# Mutating a nanobody against human myoferlin

This site on human myoferlin posed the problem of gripping a surface made almost entirely of loops. It offered tyrosine rings, prolines, isoleucines and a methionine for nonpolar packing, mixed with charged lysines and backbone groups capable of hydrogen bonding. All structures and binding effects described here were predicted, not measured, and may be mistaken.

Target sequence: IDPFTADAGHTEFTDEVYQNESRYPGGDWKPAEDTYTDANGDKAASPSELTCPPGWEWEDDAWSYDINRAVDEKGWEYGITIPPDHKPKSWVAAEKMYHTHRRRRLVRKRKKDLTQTASSTAR

Starting nanobody (VHH) sequence: QVQLQESGGGLVQAGGSLRLSCAVSGITVSDSILYWYRQAPGKQRELVAIILSDGRTEYADSAKGRFTISRDNTKNTVYLQMDNLKPEDTAVYYCNALNNGVQYWGQGTQVTVSS

In silico complex, binder last:
């Protein structure tokens, strides 16, 4: 591997995490037991716990909601569970009173700090 | 003690109508969210209709246009009017209430729709 060049893979990356809420049908939305998850619904770290990896720096100043998806104006998508599954199998953008789960995607871009001797390392 | 007691189920021919009642004691229906659920043999329990404490209603797609949820606050009772019944509506129907974060279930009433 050529030590002169940085990793030829990705020089930019978009981190993602999903914020999850649940309710009884028609009730108030509350943080789900696993409040933050990956796209598969598996528990993940919260945005406040995520630090930029060594060798990377945040390009975006903050986490933002990804509204460029089939979601409502605040970024939510809605679903229900059907036992034995504990995770919704599908999501829709239009809330109905019978929906028991909603999630929204938070994103933040980071940029690889390529081989610059004067550059500071992001945290 | 909180009790939900369903009644009005039975055998009916396809195309017929039934009115289910849920008599509620121990909580006030106007302070609650009330639901009708149903469960057919071998299937998962599914939501049929909702009435919110402020009176707004919503229905599952399978019930829209045929079923009407309503309540009588003076009798503390919730109803499900079921019209144009189909064999696939055959199930045990359950009344359920959400009051102050607690759910309460009725015993269920059998509805059987013959072809």
């Amino acid at each position: 591997i050529d030590p002169f060049t940085a990793d030829a893979g990705h020089t930019e990356f978009t981190d993602e995490v999903y914020q999850n809420e649940s309710r009884y049908p028609g009730g108030d939305w509350k943080p789900a037991e696993d409040t933050y998850t990956d796209a598969n619904g598996d528990k993940a770290a919260s945005p406040s716990e995520l630090t930029c990896p060594p060798g990377w720096e945040w390009e975006d100043d903050a986490w933002s909601y990804d509204i460029n998806r089939a979601v409502d104006e605040k970024g939510w998508e809605y679903g229900i569970t059907i036992p034995p599954d504990h995770k919704p199998k599908s999501w829709v953008a239009a809330e109905k009173m019978y929906h028991t789960h909603r999630r929204r995607r938070l994103v933040r871009k980071r940029k690889k700090d390529l081989t610059q001797t004067a550059s500071s390392t992001a945290r | 003690q909180v009790q939900l007691q369903e009644s009005g189920g039975g055998l009916v021919q396809a195309g017929g109508s039934l009115r289910l009642s849920c008599a509620v004691s121990g909580i006030t229906v106007s302070d609650s969210i009330l639901y009708w659920y149903r469960q057919a043999p071998g299937k998962q329990r599914e939501l049929v209709a909702i009435i919110l404490s402020d009176g707004r209603t919503e229905y599952a797609d399978s019930a829209k246009g045929r079923f009407t949820i309503s309540r009588d606050n003076t009798k503390n009772t919730v109803y499900l009017q079921m019209d144009n019944l189909k064999p696939e509506d055959t199930a045990v129907y359950y009344c359920n209430a959400l009051n102050n974060g607690v759910q309460y279930w009725g015993q269920g009433t059998q509805v059987t729709v013959s072809s």

Residues are numbered sequentially along each chain, not by an antibody scheme. Each variant was made from, and compared with, the best design so far, called the template. Mutated positions always belong to the binder.

## 1. Positions 35 and 100

The first variant combined Y to Q at position 35 in CDR1 with N to R at position 100 in CDR3. Y35 had packed against target P25 and hydrogen-bonded to its backbone, while N100 had no stable contact.

The pair was predicted to favor binding strongly, and the variant became the template. Neither new side chain held a steady contact, but binder Q44, R56 and E58 picked up target K89, M97 and K96, respectively. Removing the bulky ring may have let the nanobody settle differently, although neither mutation was tested alone.

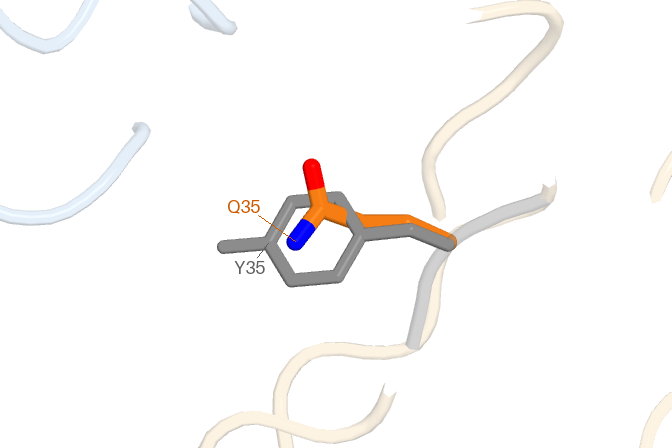
Y to Q at position 35, with the old binder laid onto the new pose and no target residue near enough to draw; close-ups show old side chains in gray, new ones in orange and target residues in blue. The close-ups each come from a single predicted structure, whose polar contacts are dashed; the text goes by what most predictions agree on, which may be fewer bonds.

## 2. Positions 52 and 58

In CDR2, L to F at position 52 was paired with E to H at position 58. L52 had rested on target P25 and M97. E58 had lain against target K96, M97 and Y98, with a hydrogen bond to the M97 backbone.

These mutations rendered the binder far less potent in the prediction. No reliable pose emerged. The rings may have crowded the surface around target M97, or histidine may have failed to replace the glutamate's hydrogen bond.

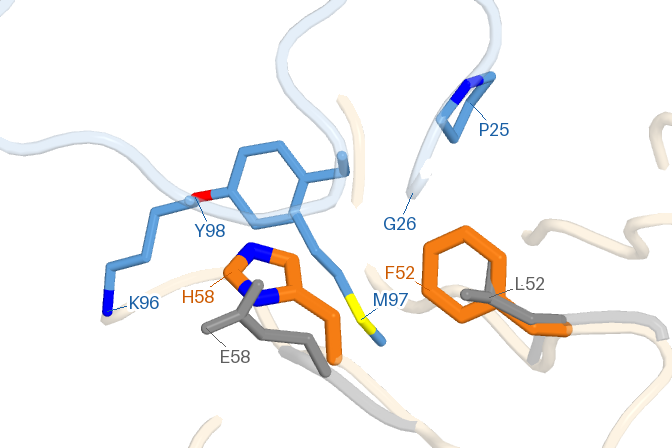
L to F at position 52 and E to H at position 58, laid onto the template's pose beside target P25, G26, K96, M97 and Y98.

## 3. Positions 57 and 101

T to F at position 57 in CDR2 came with G to V at position 101 in CDR3. T57 had only grazed target M97, and G101 had grazed target Y24.

With both in place, affinity was expected to stay put, so the template was kept. V101 packed on target Y24 and binder R45 reached target I82, while F57 remained at the fringe of M97. The added nonpolar contact apparently brought no net benefit.

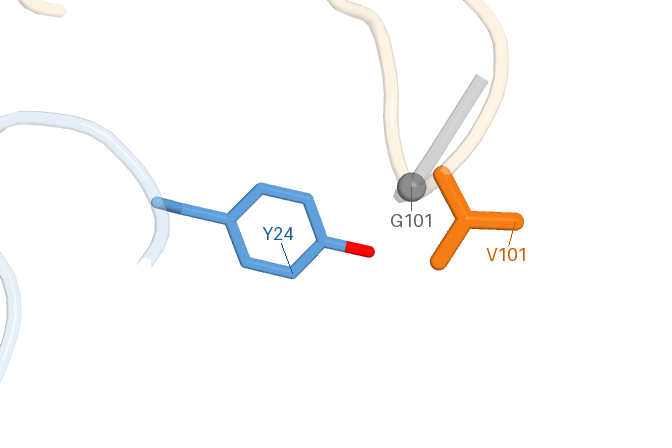
G to V at position 101, with target Y24.

## 4. Positions 57 and 98

This variant carried T to I at position 57 and L to I at position 98 in CDR3. T57 had brushed target M97, and L98 had packed on target Y24.

The combination favored predicted binding and was carried forward. I98 touched both Y24 and P25 of the target, and the binder's G101 backbone gained a hydrogen bond to Y24, although a salt bridge from binder D61 to target K96 disappeared. I57 still hardly met M97. Isoleucine branches closer to the backbone than leucine and may have fitted better at position 98, but the two mutations were not separated.

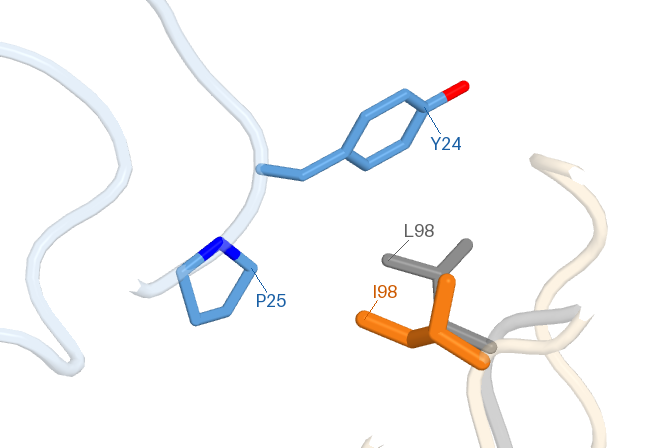
L to I at position 98, with target Y24 and P25.

## 5. Positions 57 and 58

I to V at position 57 was combined with E to L at position 58. I57 had been marginal to target M97, whereas E58 had spanned target K96 to Y98 and bonded to the M97 backbone.

The pair made the modelled binder much less potent, and the complex could not be placed with confidence. Position 57 had already accommodated quite different side chains, so suspicion fell on L58, whose side chain cannot hydrogen-bond.

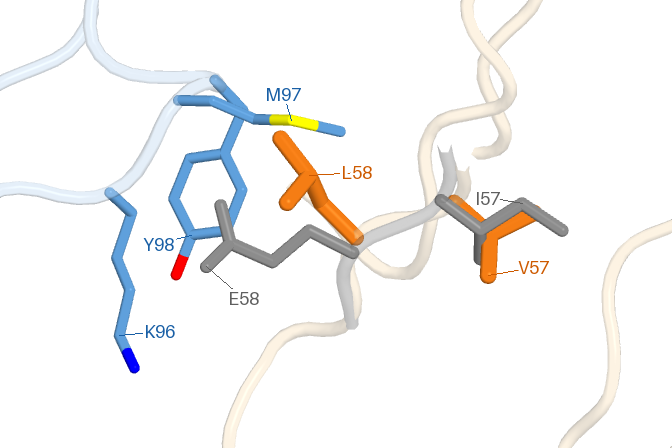
I to V at position 57 and E to L at position 58, laid onto the template's pose beside target K96, M97 and Y98.

## 6. Position 103

The only mutation was Q to Y at position 103 in CDR3, where glutamine had made glancing contact with target P83.

Affinity was predicted to increase, and this variant became the template. Y103 packed against both Y24 and P83 of the target, and binder L52 added a contact with target G26. A broad aromatic ring suits tyrosine and proline partners, and here it probably bridged two target loops.

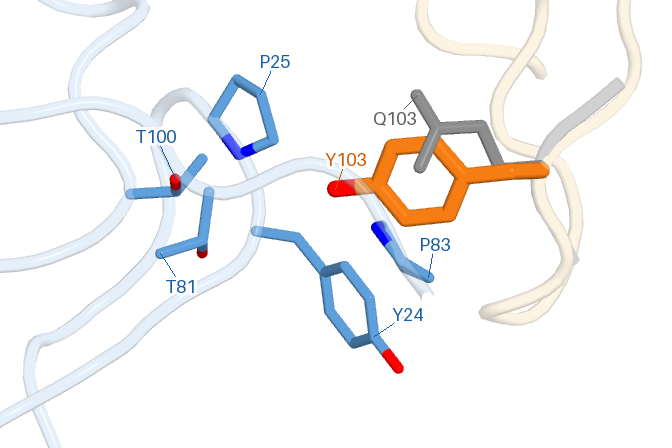
Q to Y at position 103, with target Y24, P25, T81, P83 and T100.

## 7. Positions 50 and 58

I to A at position 50 in CDR2 accompanied E to L at position 58. I50 had packed on target P25 and Y98, and E58 had held the stretch from target K96 to Y98.

The computed effect strongly disfavored binding, with no dependable pose. Alanine may have left a cavity, but L58 had also been present when variant 5 lost its pose, so the cost of alanine itself remained unknown.

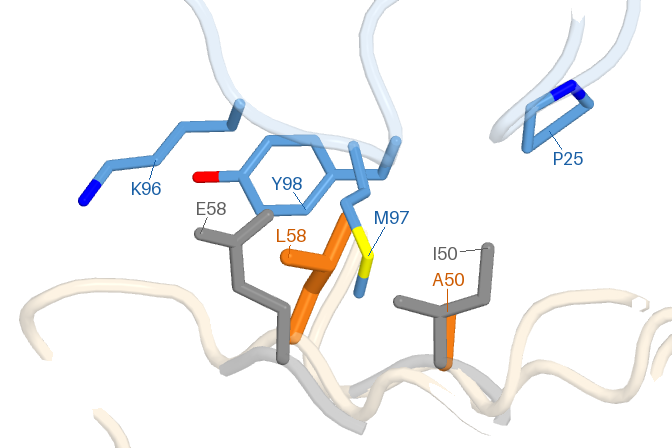
I to A at position 50 and E to L at position 58, laid onto the template's pose beside target P25, K96, M97 and Y98.

## 8. Positions 52 and 101

L to V at position 52 was joined by G to P at position 101. L52 had covered target P25, G26 and M97, and the G101 backbone had hydrogen-bonded to target Y24.

The binder came out neither more nor less potent in the prediction, and the template stood. V52 retained only M97, P101 just skimmed Y24, and binder Y103 lost Y24. Possibly in compensation, binder R56 bonded to the target's G26 backbone and binder R100 packed on Y24.

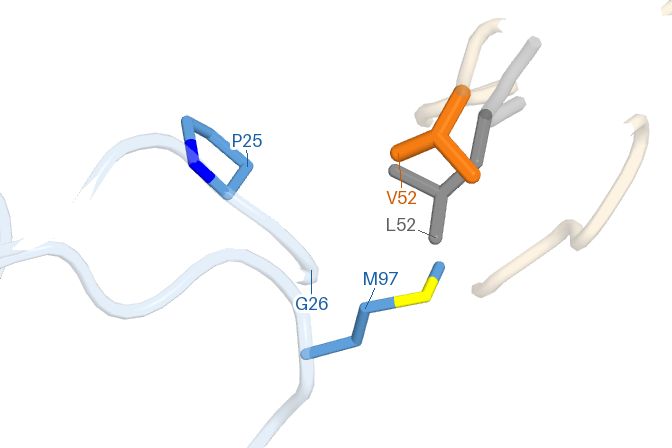
L to V at position 52, with target P25, G26 and M97.

## 9. Position 50

I to V at position 50 shortened a side chain that had lain against target P25 and Y98.

Affinity was expected to remain about level, and the mutation was not kept. V50 held Y98 but no longer reached P25, and binder L52 let go of target G26. Both lost contacts seemed dispensable.

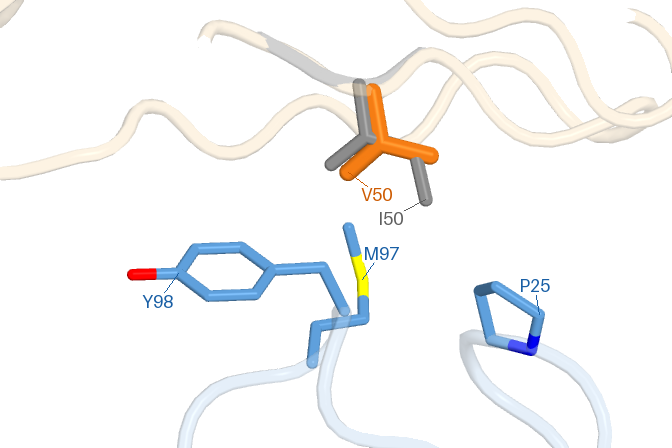
I to V at position 50, with target P25, M97 and Y98.

## 10. Position 101

G to P at position 101 was now made alone, at the residue whose backbone had bonded to target Y24.

Its predicted influence on binding was neutral, leaving the template unchanged. Proline, which has no backbone NH, lost the bond and only brushed Y24. Binder Y103 also lost Y24, and binder L52 lost target G26. As in variant 8, binder R100 moved against Y24, which may have offset the losses.

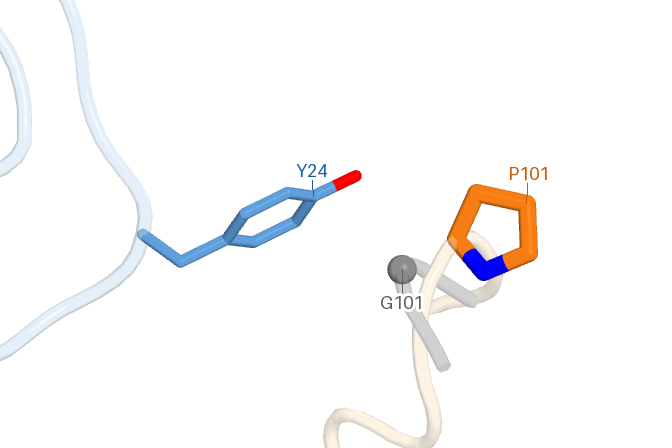
G to P at position 101, with target Y24.

## 11. Position 56

R to I at position 56 in CDR2 replaced an arginine that had packed on target M97.

This rendered the binder less potent in the model. I56 still packed on M97, and the loss of binder L52's contact with target G26 had also occurred in neutral variants. The contacts therefore did not explain the decline, though arginine's reach or charge may have mattered.

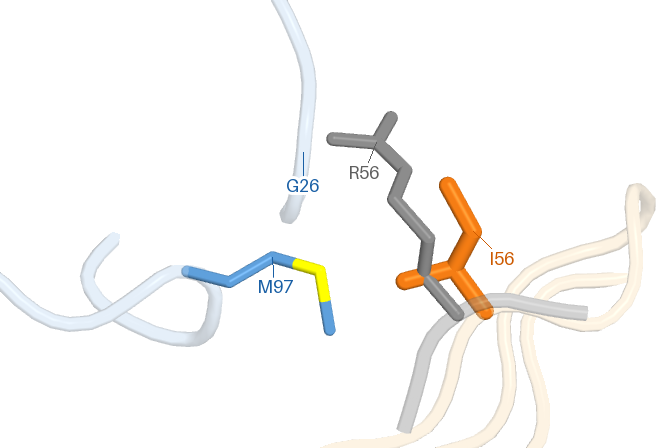
R to I at position 56, with target G26 and M97.

## 12. Positions 58 and 98

E to D at position 58 was paired with I to M at position 98. E58 had packed along target K96 to Y98 and bonded to the M97 backbone, while I98 had sat on target Y24 and P25.

Predicted affinity decreased sharply, and no credible pose was found. Aspartate keeps the charge but is one carbon shorter, perhaps too short for the bond. The flexible methionine could also have contributed.

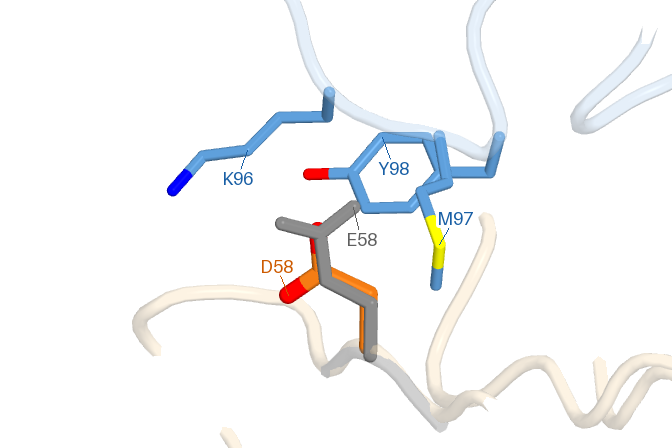
E to D at position 58, laid onto the template's pose beside target K96, M97 and Y98.

## 13. Position 98

I to M at position 98 was then made by itself, at the residue touching target Y24 and P25.

It was predicted to disfavor binding heavily. M98 kept Y24 but lost P25, and binder L52 slipped off target G26. Leucine and isoleucine had both served here, suggesting that a compact, branched side chain fitted better than a long, flexible one.

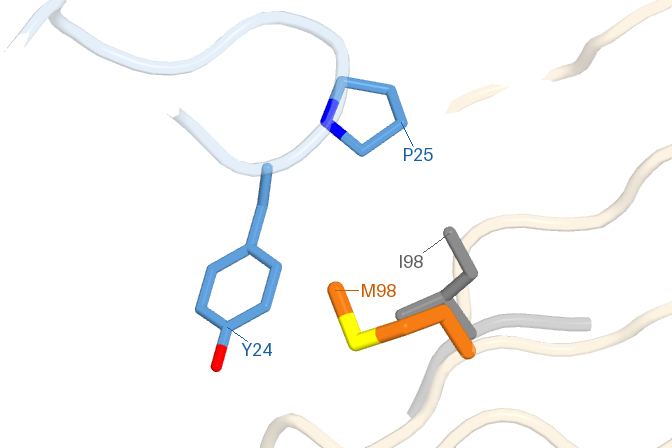
I to M at position 98, with target Y24 and P25.

## 14. Position 103

Y to F at position 103 removed the hydroxyl from a ring that had packed on target Y24 and P83.

The binder was computed to be less potent. F103 touched only P83, and binder L52 again lost target G26. The hydroxyl may have helped position the ring, although no hydrogen bond from it was seen. Unlike in variants 8 and 10, binder R100 did not take over the contact with Y24.

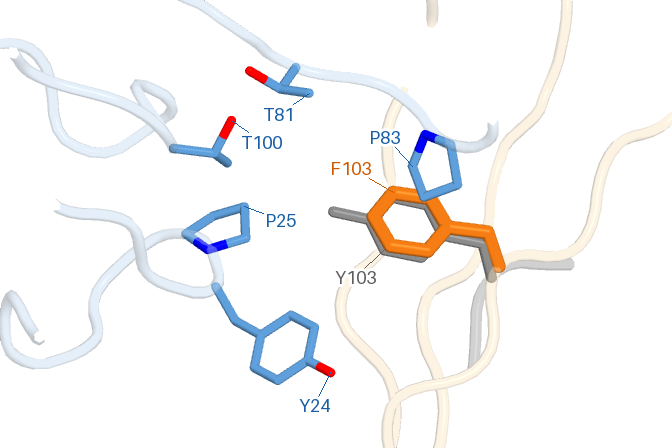
Y to F at position 103, with target Y24, P25, T81, P83 and T100.

## 15. Positions 58 and 59

E to Y at position 58 came with Y to L at position 59, both in CDR2. E58 had contacted target K96, M97 and Y98, including the M97 backbone, and Y59 had lightly touched target Y98.

Affinity was expected to fall steeply. Y58 packed on M97 and Y98 but lost K96 and the hydrogen bond, and L59 made no lasting contact. Binder L52 and R56 lost target G26 and M97, respectively, and binder K64 moved away from the like charge of target K96. Packing alone seemed unable to replace glutamate, though L59 may have shared the blame.

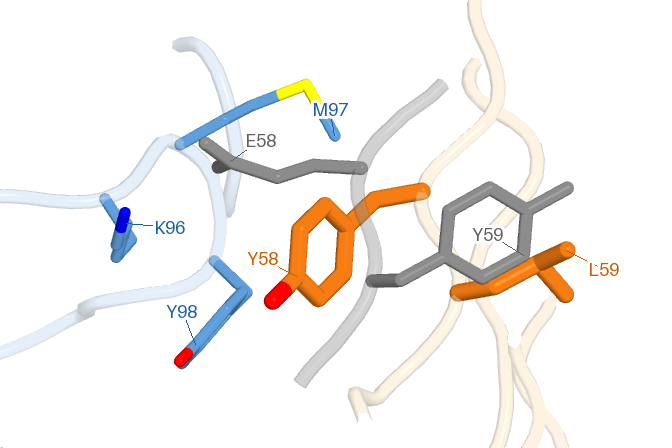
E to Y at position 58 and Y to L at position 59, with target K96, M97 and Y98.

## 16. Positions 58 and 98

E to D at position 58 was combined with I to L at position 98. E58 had bonded to the target's M97 backbone and packed from K96 to Y98, and I98 had met target Y24 and P25.

The pair strongly disfavored predicted binding and gave no trustworthy pose. Earlier templates had docked with L98, so the shortened acid was the likelier cause.

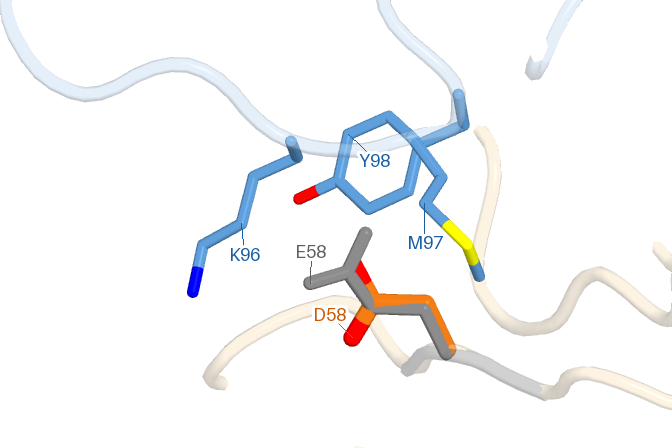
E to D at position 58, laid onto the template's pose next to target K96, M97 and Y98.

## The resulting design

Variant 6 was the best overall, with a confidently modelled interface and far better predicted binding than the start. It carried Y to Q at position 35, T to I at position 57, L to I at position 98, N to R at position 100 and Q to Y at position 103.

Final sequence: QVQLQESGGGLVQAGGSLRLSCAVSGITVSDSILQWYRQAPGKQRELVAIILSDGRIEYADSAKGRFTISRDNTKNTVYLQMDNLKPEDTAVYYCNAINRGVYYWGQGTQVTVSS

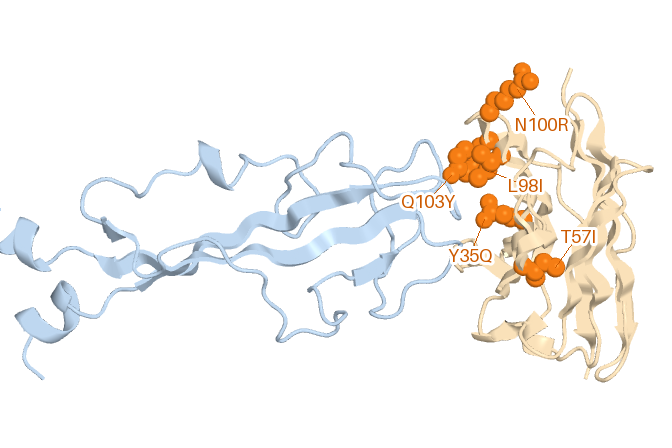
The whole final complex, with the target in pale blue, the binder in pale orange and side chains that differ from the start as orange spheres.

## What the target wanted from a binder

Along target K96 to Y98, the predictions favored glutamate at binder position 58, probably because it had both the length to pack and a carboxylate to bond with the M97 backbone. Every variant replacing it fared far worse, though each carried a second mutation. Arginine was preferred to isoleucine at position 56, and branched nonpolar residues suited positions 50 and 52.

Around target Y24, P25 and P83, the predictions favored isoleucine at binder position 98 and tyrosine at position 103. Q35 and R100 were favored as a pair, while positions 57 and 101 were permissive. Framework residues completed the interface, with binder Y37 and W105 on target I82, L47 on target I80 and Y98, and Q44 on target K89.

The modelled results argued against shortening the acid or removing its charge at position 58, methionine at position 98, isoleucine at position 56, and dropping the tyrosine hydroxyl at position 103.